The binder covers a largely helical surface of small ribosomal subunit protein uS15, where a hydrophobic patch bordered by charged side chains adjoins the C-terminal loop.

Target sequence: MSVTAERKAQIIKEFATVEGDTGSPEVQVAILTERINNLTEHFKDHKKDNHSRRGLLALVSSRRSLLDYLKKKDEARYTKLIGALGIRR

Starting antibody Fv: VH: QVQLVQSGAEVKKPGASVKVSCKASGYTFSHLAIHWVRQAPGQGLEWMGWISPGNGDTNYAQKVQGRVTMTADTSTSTAYMDLRSLRSDDTAVYYCARNDYIHGIDVWGQGTTVTVSS VL: DIVMTQTPLSLSVTPGQPASISCKSSQSLQVSPGFNVLYWYLQKPGQPPQLLIYEASNRFSGVPDRFSGSGSGTDFTLKISRVEAEDVGIYYCMQFLNLLATFGQGTKVEIK

Co-folded model of the target and the binder:
Amino acid sequence: MSVTAERKAQIIKEFATVEGDTGSPEVQVAILTERINNLTEHFKDHKKDNHSRRGLLALVSSRRSLLDYLKKKDEARYTKLIGALGIRR
Amino acid sequence: QVQLVQSGAEVKKPGASVKVSCKASGYTFSHLAIHWVRQAPGQGLEWMGWISPGNGDTNYAQKVQGRVTMTADTSTSTAYMDLRSLRSDDTAVYYCARNDYIHGIDVWGQGTTVTVSS
Amino acid sequence: DIVMTQTPLSLSVTPGQPASISCKSSQSLQVSPGFNVLYWYLQKPGQPPQLLIYEASNRFSGVPDRFSGSGSGTDFTLKISRVEAEDVGIYYCMQFLNLLATFGQGTKVEIK
């Protein structure tokens, strides 16, 4: 499921770490989290959609990679992000 | 502008259950964890757990593990805390609060008084 | 669980005088240099708690500059440079390391 430009702007406002931040790991993880949640809702009504299931797995993998990168780069930002989003690990 | 509005006071007997609601507005409810914190009369703050509203993941304090269930309905932007097998020492004000990315737990609901008496 | 210990538990202060509240954690709250997962809250009479200090030393929006937080690792301090009548209430430290939160016992600040 895509995220509208309006939703991306809201996410940037909520998760930007500096003025003008549109592509940081935090913003990207938040966008991926919304896409994951939207696609998970899709599966409640379309359990046999294997194409969308592969898409969900790819999004989860991408988010994990960004989180691992952020943890290695800046453990403080990682700690704040998983706490705010409620991401267990 | 960010606001959390909780359901009204409850009076319960021991052994019953209570479900407190927390309606969020002014931000993206599904993106930020909601914490539940209670305070018995004359006592300090006791953290109960959090819920991630977008996926329903939770984390509970050990003391309430097994008796509490936290849920969220993203279509109504409402979080719920359900506490079962109530005892008199569950008498408290129950707060919800949101976890902002920058500031941590920064906005609190007004509190819901739950009284458990025989 | 990480235990948070506040001292003193009660503090009676002459208006305009300083106050200092200590918070000690049973484990280090430092994740990286300059970053400690430690927060201070004030609960005024009849109100929900409100955030004063985040990440040990940063004042939340609208908090007067007479409030300051300091410390690192296991030892943290909240200072009020000049206590005013509106500062009356119960002060709590809180940690949120490892996605599990705990509060200190609270410190009641009164005007004498």
């Amino acid at each position: 499921m895509s995220v509208t430009a309006e939703r991306k702007a809201q996410i940037i406002k909520e998760f930007a770490t500096v003025e003008g931040d549109t592509g940081s790991p935090e913003v990207q993880v938040a966008i991926l989290t919304e896409r994951i949640n939207n696609l998970t809702e899709h599966f409640k009504d379309h359990k046999k959609d294997n194409h969308s299931r592969r898409g969900l797995l790819a999004l989860v993998s991408s988010r994990r990679s960004l989180l691992d990168y952020l943890k290695k780069k800046d453990e403080a930002r990682y700690t704040k992000l998983i706490g705010a989003l409620g991401i267990r690990r | 502008q960010v606001q959390l509005v909780q359901s009204g006071a409850e009076v319960k007997k021991p052994g019953a259950s209570v479900k407190v609601s927390c309606k969020a507005s002014g931000y993206t409810f599904s993106h930020l964890a909601i914490h539940w914190v209670r305070q018995a009369p004359g006592q300090g703050l006791e953290w109960m757990g959090w819920i991630s509203p977008g996926n329903g993941d939770t984390n509970y304090a050990q003391k309430v593990q097994g008796r509490v269930t936290m849920t969220a309905d993203t279509s109504t932007s409402t979080a719920y805390m359900d506490l079962r097998s109530l005892r008199s020492d569950d008498t408290a004000v129950y707060y919800c609060a949101r976890n902002d990315y920058i500031h941590g737990i920064d906005v609190w609901g007004q509190g819901t008084t739950v009284t458990v008496s025989s | 669980d990480i235990v948070m210990t506040q001292t003193p538990l009660s503090l009676s202060v002459t208006p305009g005088q300083p106050a200092s509240i200590s918070c000690k954690s049973s484990q280090s709250l430092q994740v990286s240099p300059g970053f400690n997962v430690l927060y201070w809250y004030l609960q005024k009479p009849g109100q929900p708690p409100q955030l004063l200090i985040y990440e040990a030393s940063n004042r939340f929006s609208g908090v007067p500059d007479r409030f300051s937080g300091s410390g690192s690792g296991t030892d943290f301090t909240l200072k009020i440079s000049r206590v005013e009548a509106e500062d009356v209430g119960i002060y709590y430290c809180m940690q949120f390391l490892n996605l599990l939160a705990t509060f200190g016992q609270g410190t009641k600040v009164e005007i004498k």

Residues are numbered sequentially along each chain, not by an antibody scheme. All structures and binding outcomes here are computed, and none is measured.

In the starting design, heavy-chain H31, L32 and Y101 gather around target F15, while CDR-H2 follows the target's C-terminal residues. The light chain meets the helix running through target E75 and K80.

## Mutant 1: heavy-chain Y101N

With heavy-chain Y101N, predicted affinity for the target falls sharply. The CDR-H3 tyrosine lies against target F15, T17, E26, K80, L81 and A84 and hydrogen-bonds to E26. Asparagine is probably too small and polar to cover this surface, although the mutant cannot be placed reliably enough to assign its contacts. The starting design is retained.

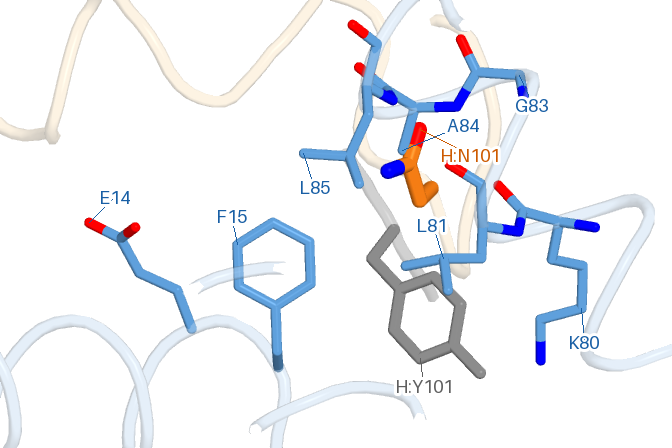
Heavy-chain Y101N overlaid on the earlier pose, with the old side chain gray, the new one orange and target residues, including F15, K80 and L81, blue. These views use one predicted model apiece and draw its polar contacts as dashes; the text counts only contacts that most of the models share.

## Mutant 2: heavy-chain N99H/I102K

For the binder carrying heavy-chain N99H/I102K, modelled association is favored over that of the starting design. In CDR-H3, histidine keeps the asparagine's contact with target A84 and adds G83, which light-chain F96 ceases to pack against. The lysine, like the isoleucine, only grazes target K80. Neither mutation can be credited alone, and both are carried forward.

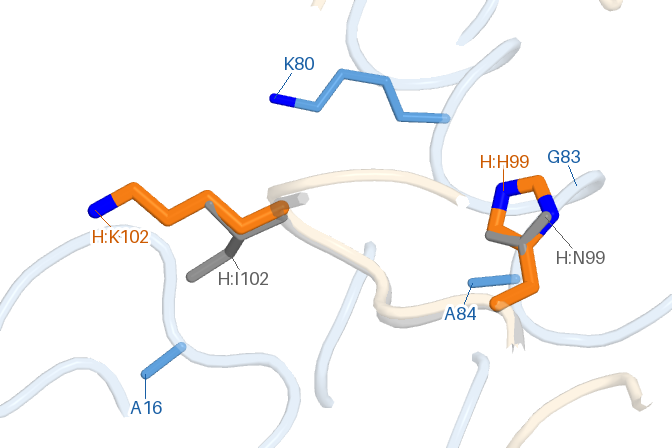
Heavy-chain N99H/I102K with target A16, K80, G83 and A84.

## Mutant 3: heavy-chain G54T/light-chain V31Y

If the binder undergoes heavy-chain G54T/light-chain V31Y, its complex is expected to form less readily. In CDR-H2, threonine brushes target T33, R63 and L85 as well as the N37 that glycine approached. In CDR-L1, tyrosine extends valine's contact with target E75 to A76 and T79, hydrogen-bonding to E75 and T79. These added contacts do not explain the loss, and both mutations are dropped.

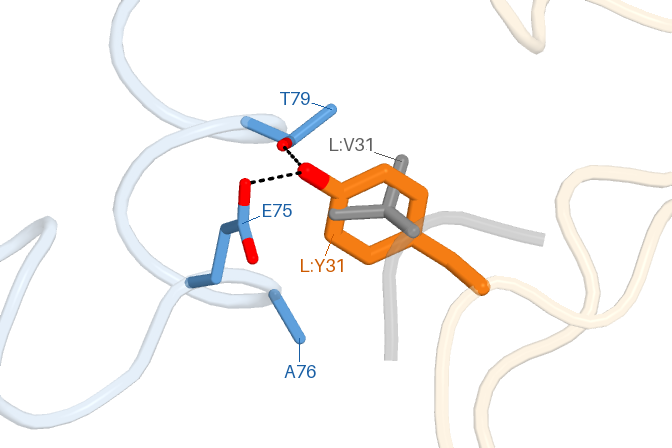
Light-chain V31Y with target E75, A76 and T79.

## Mutant 4: light-chain S32L

The light-chain S32L mutant is predicted to bind less avidly than the best design so far. This CDR-L1 serine scarcely reaches target A76, whereas leucine rests against it. The extra contact brings no benefit, perhaps because the loop suits a small or polar residue here. Serine stays.

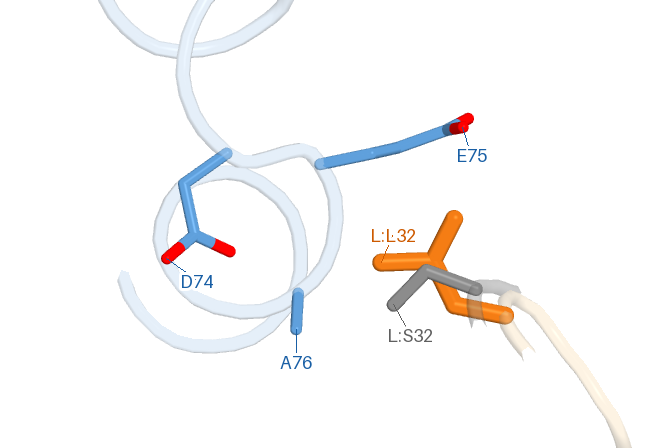
Light-chain S32L with target D74, E75 and A76.

## Mutant 5: light-chain S32Y

With light-chain S32Y, computed affinity drops steeply. Despite its size, tyrosine makes only the glancing contact with target A76 that serine does, so the contacts offer no explanation. Together with the leucine result, this suggests that bulk is poorly accommodated at this position, and serine is again kept.

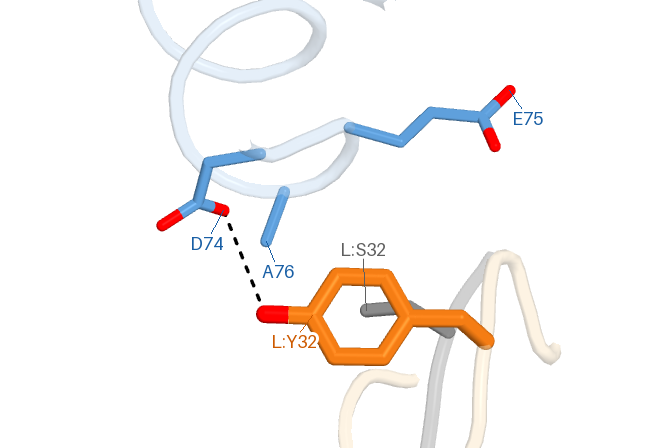
Light-chain S32Y beside target D74, E75 and A76.

## Mutant 6: heavy-chain K102Q

For the binder carrying heavy-chain K102Q, predicted association is on par with the best design so far. Glutamine trades lysine's marginal contact with target K80 for a hydrogen bond to the backbone of target A16, while light-chain L99 loses its packing against target R88. The positive charge appears dispensable, but with no gain, lysine remains.

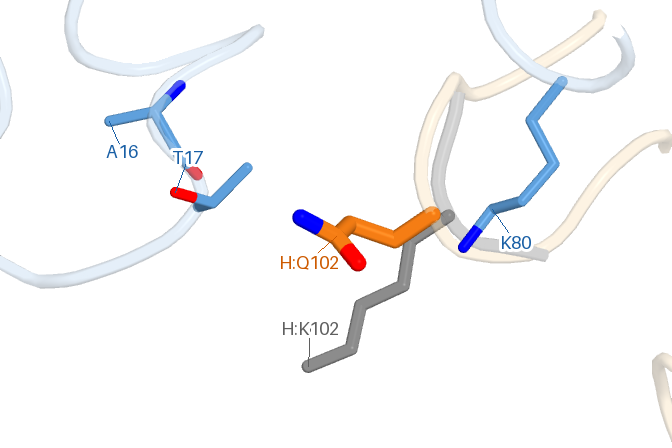
Heavy-chain K102Q with target A16, T17 and K80.

## Mutant 7: heavy-chain H99W

If the binder undergoes heavy-chain H99W, the complex is predicted to form far less readily. Tryptophan meets the same target residues as histidine, G83 and A84. Such small residues allow a close approach to the helix, and the larger indole may crowd it, though the contacts alone do not show this. Histidine is retained.

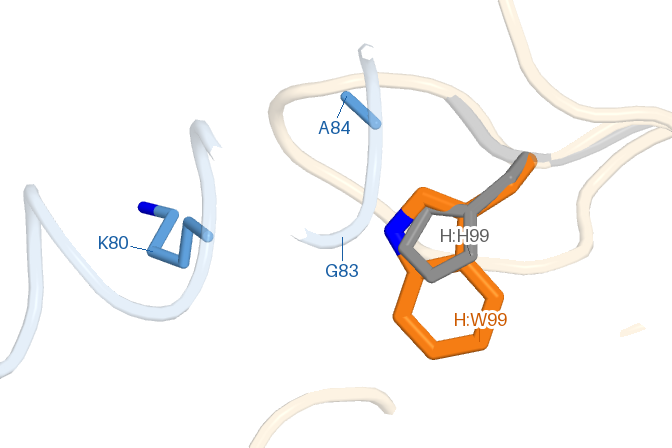
Heavy-chain H99W with target K80, G83 and A84.

## Mutant 8: heavy-chain T28Y

The heavy-chain T28Y mutant is expected to bind much as the best design so far does. The CDR-H1 threonine hydrogen-bonds to target E14 through both backbone and side chain. Tyrosine instead lies against target R7 and E34 and hydrogen-bonds to the latter. One set of interactions seems to compensate for the other, and threonine stays.

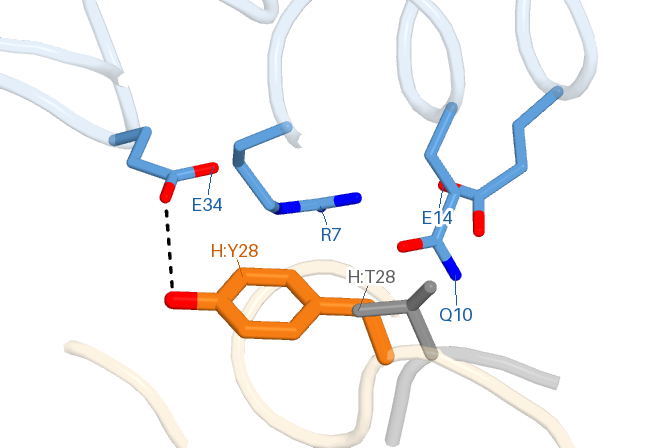
Heavy-chain T28Y with target R7, Q10, E14 and E34.

## Mutant 9: heavy-chain Y101F

With heavy-chain Y101F, predicted affinity is essentially unchanged. Removing the hydroxyl costs the hydrogen bond to target E26, but the ring still contacts target F15, E26, K80, L81 and A84 and also reaches T17. Set beside Y101N, this implies that aromatic packing matters more than the hydrogen bond. Tyrosine is kept.

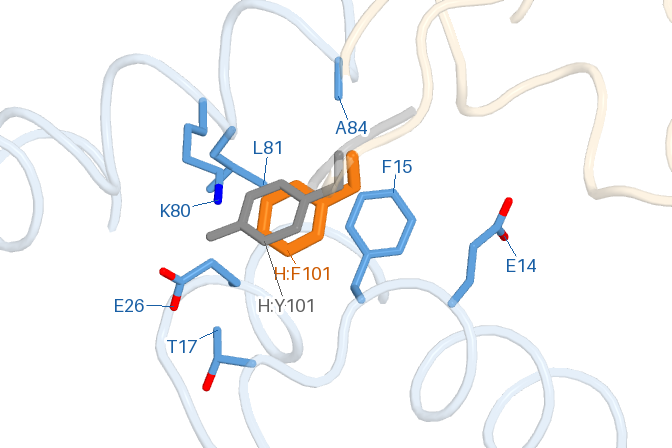
Heavy-chain Y101F among target F15, T17, E26, K80, L81 and A84.

## Mutant 10: heavy-chain L32H

For the binder carrying heavy-chain L32H, computed association is favored over the best design so far. In CDR-H1, histidine preserves leucine's contact with target F15 but gives up A84, and neighboring heavy-chain H31 gains contact with target L85. A flat, polar ring may suit the boundary between target F15 and E14, or may let the loop settle better. The mutation is carried forward.

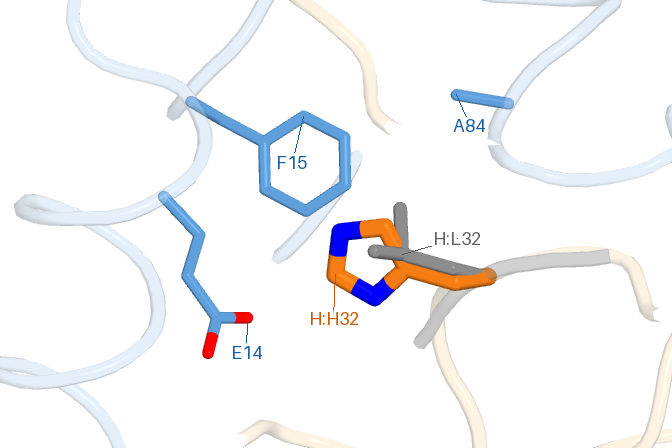
Heavy-chain L32H with target E14, F15 and A84.

## Mutant 11: heavy-chain H31W/light-chain L99W

If the binder undergoes heavy-chain H31W/light-chain L99W, the modelled complex forms much less readily. Heavy-chain W31 adds target R7, Q10 and E14 to the histidine's contacts but loses L85, and heavy-chain H32 no longer rests on target F15. In CDR-L3, light-chain W99 retains target I82 and R88 and adds a hydrogen bond to the I87 backbone. The added bulk may disturb packing at the hydrophobic patch, but either tryptophan could be responsible. Neither is kept.

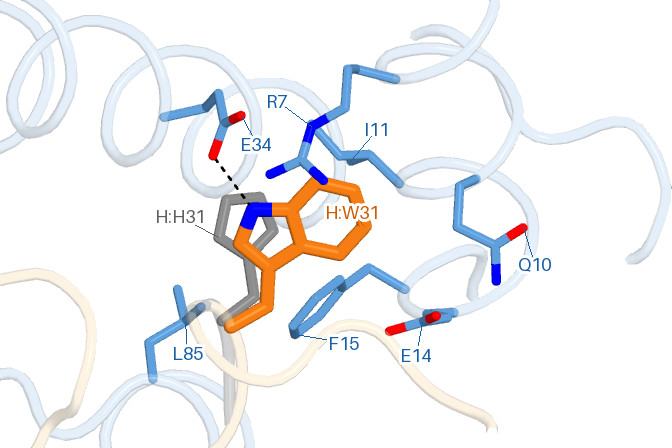
Heavy-chain H31W with target R7, Q10, I11, E14, F15, E34 and L85.

## Mutant 12: heavy-chain H31L

The heavy-chain H31L mutant is predicted to bind more avidly than the best design so far. Leucine keeps histidine's packing against target I11, F15, E34 and L85 and extends it to A30 and T33. The histidine's hydrogen bond to target E34 disappears, but heavy-chain S30 now bonds to both target E34 and R7. An aliphatic side chain probably fits this largely nonpolar patch better, leaving serine to satisfy its charged rim. The mutation is carried forward.

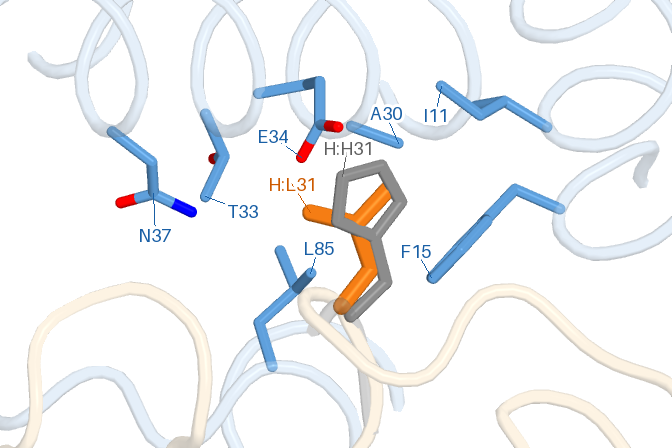
Heavy-chain H31L among target I11, F15, A30, T33, E34 and L85.

## Mutant 13: light-chain F96Q

With light-chain F96Q, affinity is expected to stay about the same. By this stage the CDR-L3 phenylalanine only skims target G83, and glutamine makes no persistent contact with the target. There appears to be little interaction to lose, and phenylalanine remains.

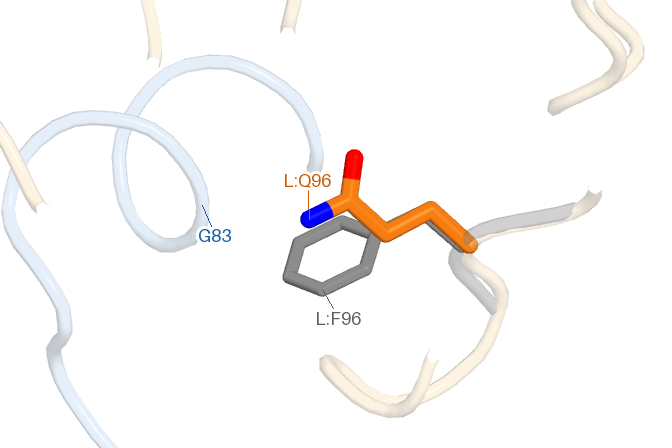
Light-chain F96Q with target G83.

## Mutant 14: light-chain V31R

For the binder carrying light-chain V31R, modelled association is comparable to the best design so far. Arginine rests against target E75 as valine does. Although the charges are complementary, no salt bridge appears, which may explain the lack of benefit. Valine is retained.

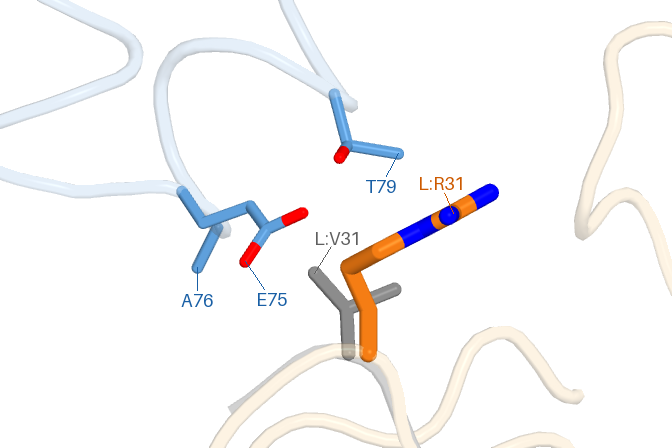
Light-chain V31R with target E75, A76 and T79.

## Mutant 15: heavy-chain N55L

If the binder undergoes heavy-chain N55L, the complex is predicted to form about as readily. In CDR-H2, leucine turns a faint contact with target N37 into closer packing. A nonpolar side chain presumably gains little against this polar amide, and the mutation is not adopted.

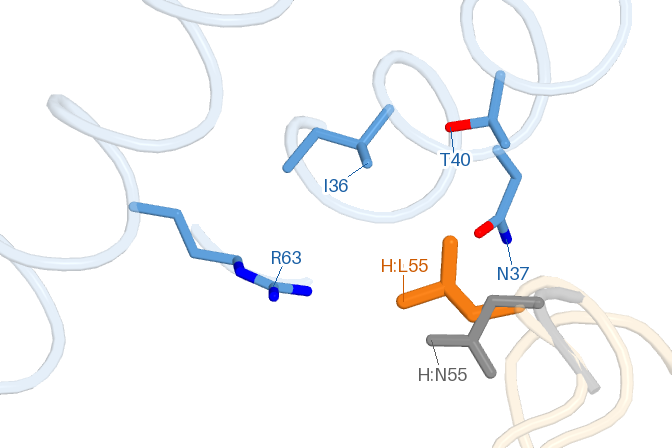
Heavy-chain N55L with target I36, N37, T40 and R63.

## Mutant 16: heavy-chain H99N/Y101F

The heavy-chain H99N/Y101F mutant is expected to bind about as avidly as the best design so far. Asparagine keeps target A84 but loses histidine's packing against target G83 and its hydrogen bond to that backbone. Phenylalanine again exchanges the hydrogen bond to target E26 for contact with T17, and light-chain L99 loses its packing against target R88. Since Y101F alone has little effect in mutant 9, heavy-chain H99 may be dispensable in this background. Neither mutation is kept.

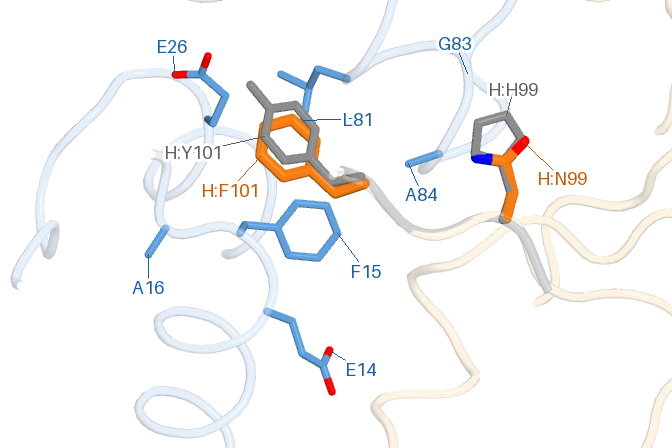
Heavy-chain H99N/Y101F with target F15, E26, L81, G83 and A84.

## The final design and the target's preferences

The best design overall is mutant 12, which carries heavy-chain H31L/L32H/N99H/I102K. It is predicted to bind far better than the starting design, and its interface is modelled with confidence.

Final sequence: VH: QVQLVQSGAEVKKPGASVKVSCKASGYTFSLHAIHWVRQAPGQGLEWMGWISPGNGDTNYAQKVQGRVTMTADTSTSTAYMDLRSLRSDDTAVYYCARHDYKHGIDVWGQGTTVTVSS VL: DIVMTQTPLSLSVTPGQPASISCKSSQSLQVSPGFNVLYWYLQKPGQPPQLLIYEASNRFSGVPDRFSGSGSGTDFTLKISRVEAEDVGIYYCMQFLNLLATFGQGTKVEIK

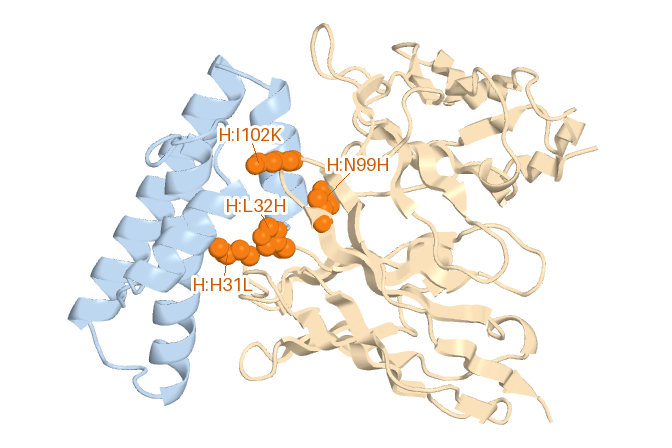
The whole final complex, with the target pale blue, the binder pale orange and side chains that differ from the start as orange spheres.

The predictions favor a binder that covers the hydrophobic patch around target F15 with closely fitting heavy-chain residues. Position 101 calls for an aromatic ring, with the hydroxyl optional. Leucine is preferred at position 31, against target I11, A30 and L85, and histidine at position 32, where it touches target F15 and, in the final model, hydrogen-bonds to target E14. Heavy-chain position 99, facing target G83 and A84, accepts histidine or asparagine, and position 102 lysine or glutamine.

Around this center lie contacts whose importance is untested. Heavy-chain A33 pairs with the backbone of target A84, heavy-chain W50, S52 and T58 hold the stretch from target L85 to R88, and light-chain F35 and E55 meet target K80, the latter through a salt bridge.

The predictions disfavor asparagine in place of the ring at heavy-chain 101, tryptophan at heavy-chain 99 and bulky residues at light-chain 32. They also disfavor the paired enlargements heavy-chain G54T/light-chain V31Y and heavy-chain H31W/light-chain L99W. On this surface, predicted binding benefits more from a good fit at the central patch than from extra contacts at its edges.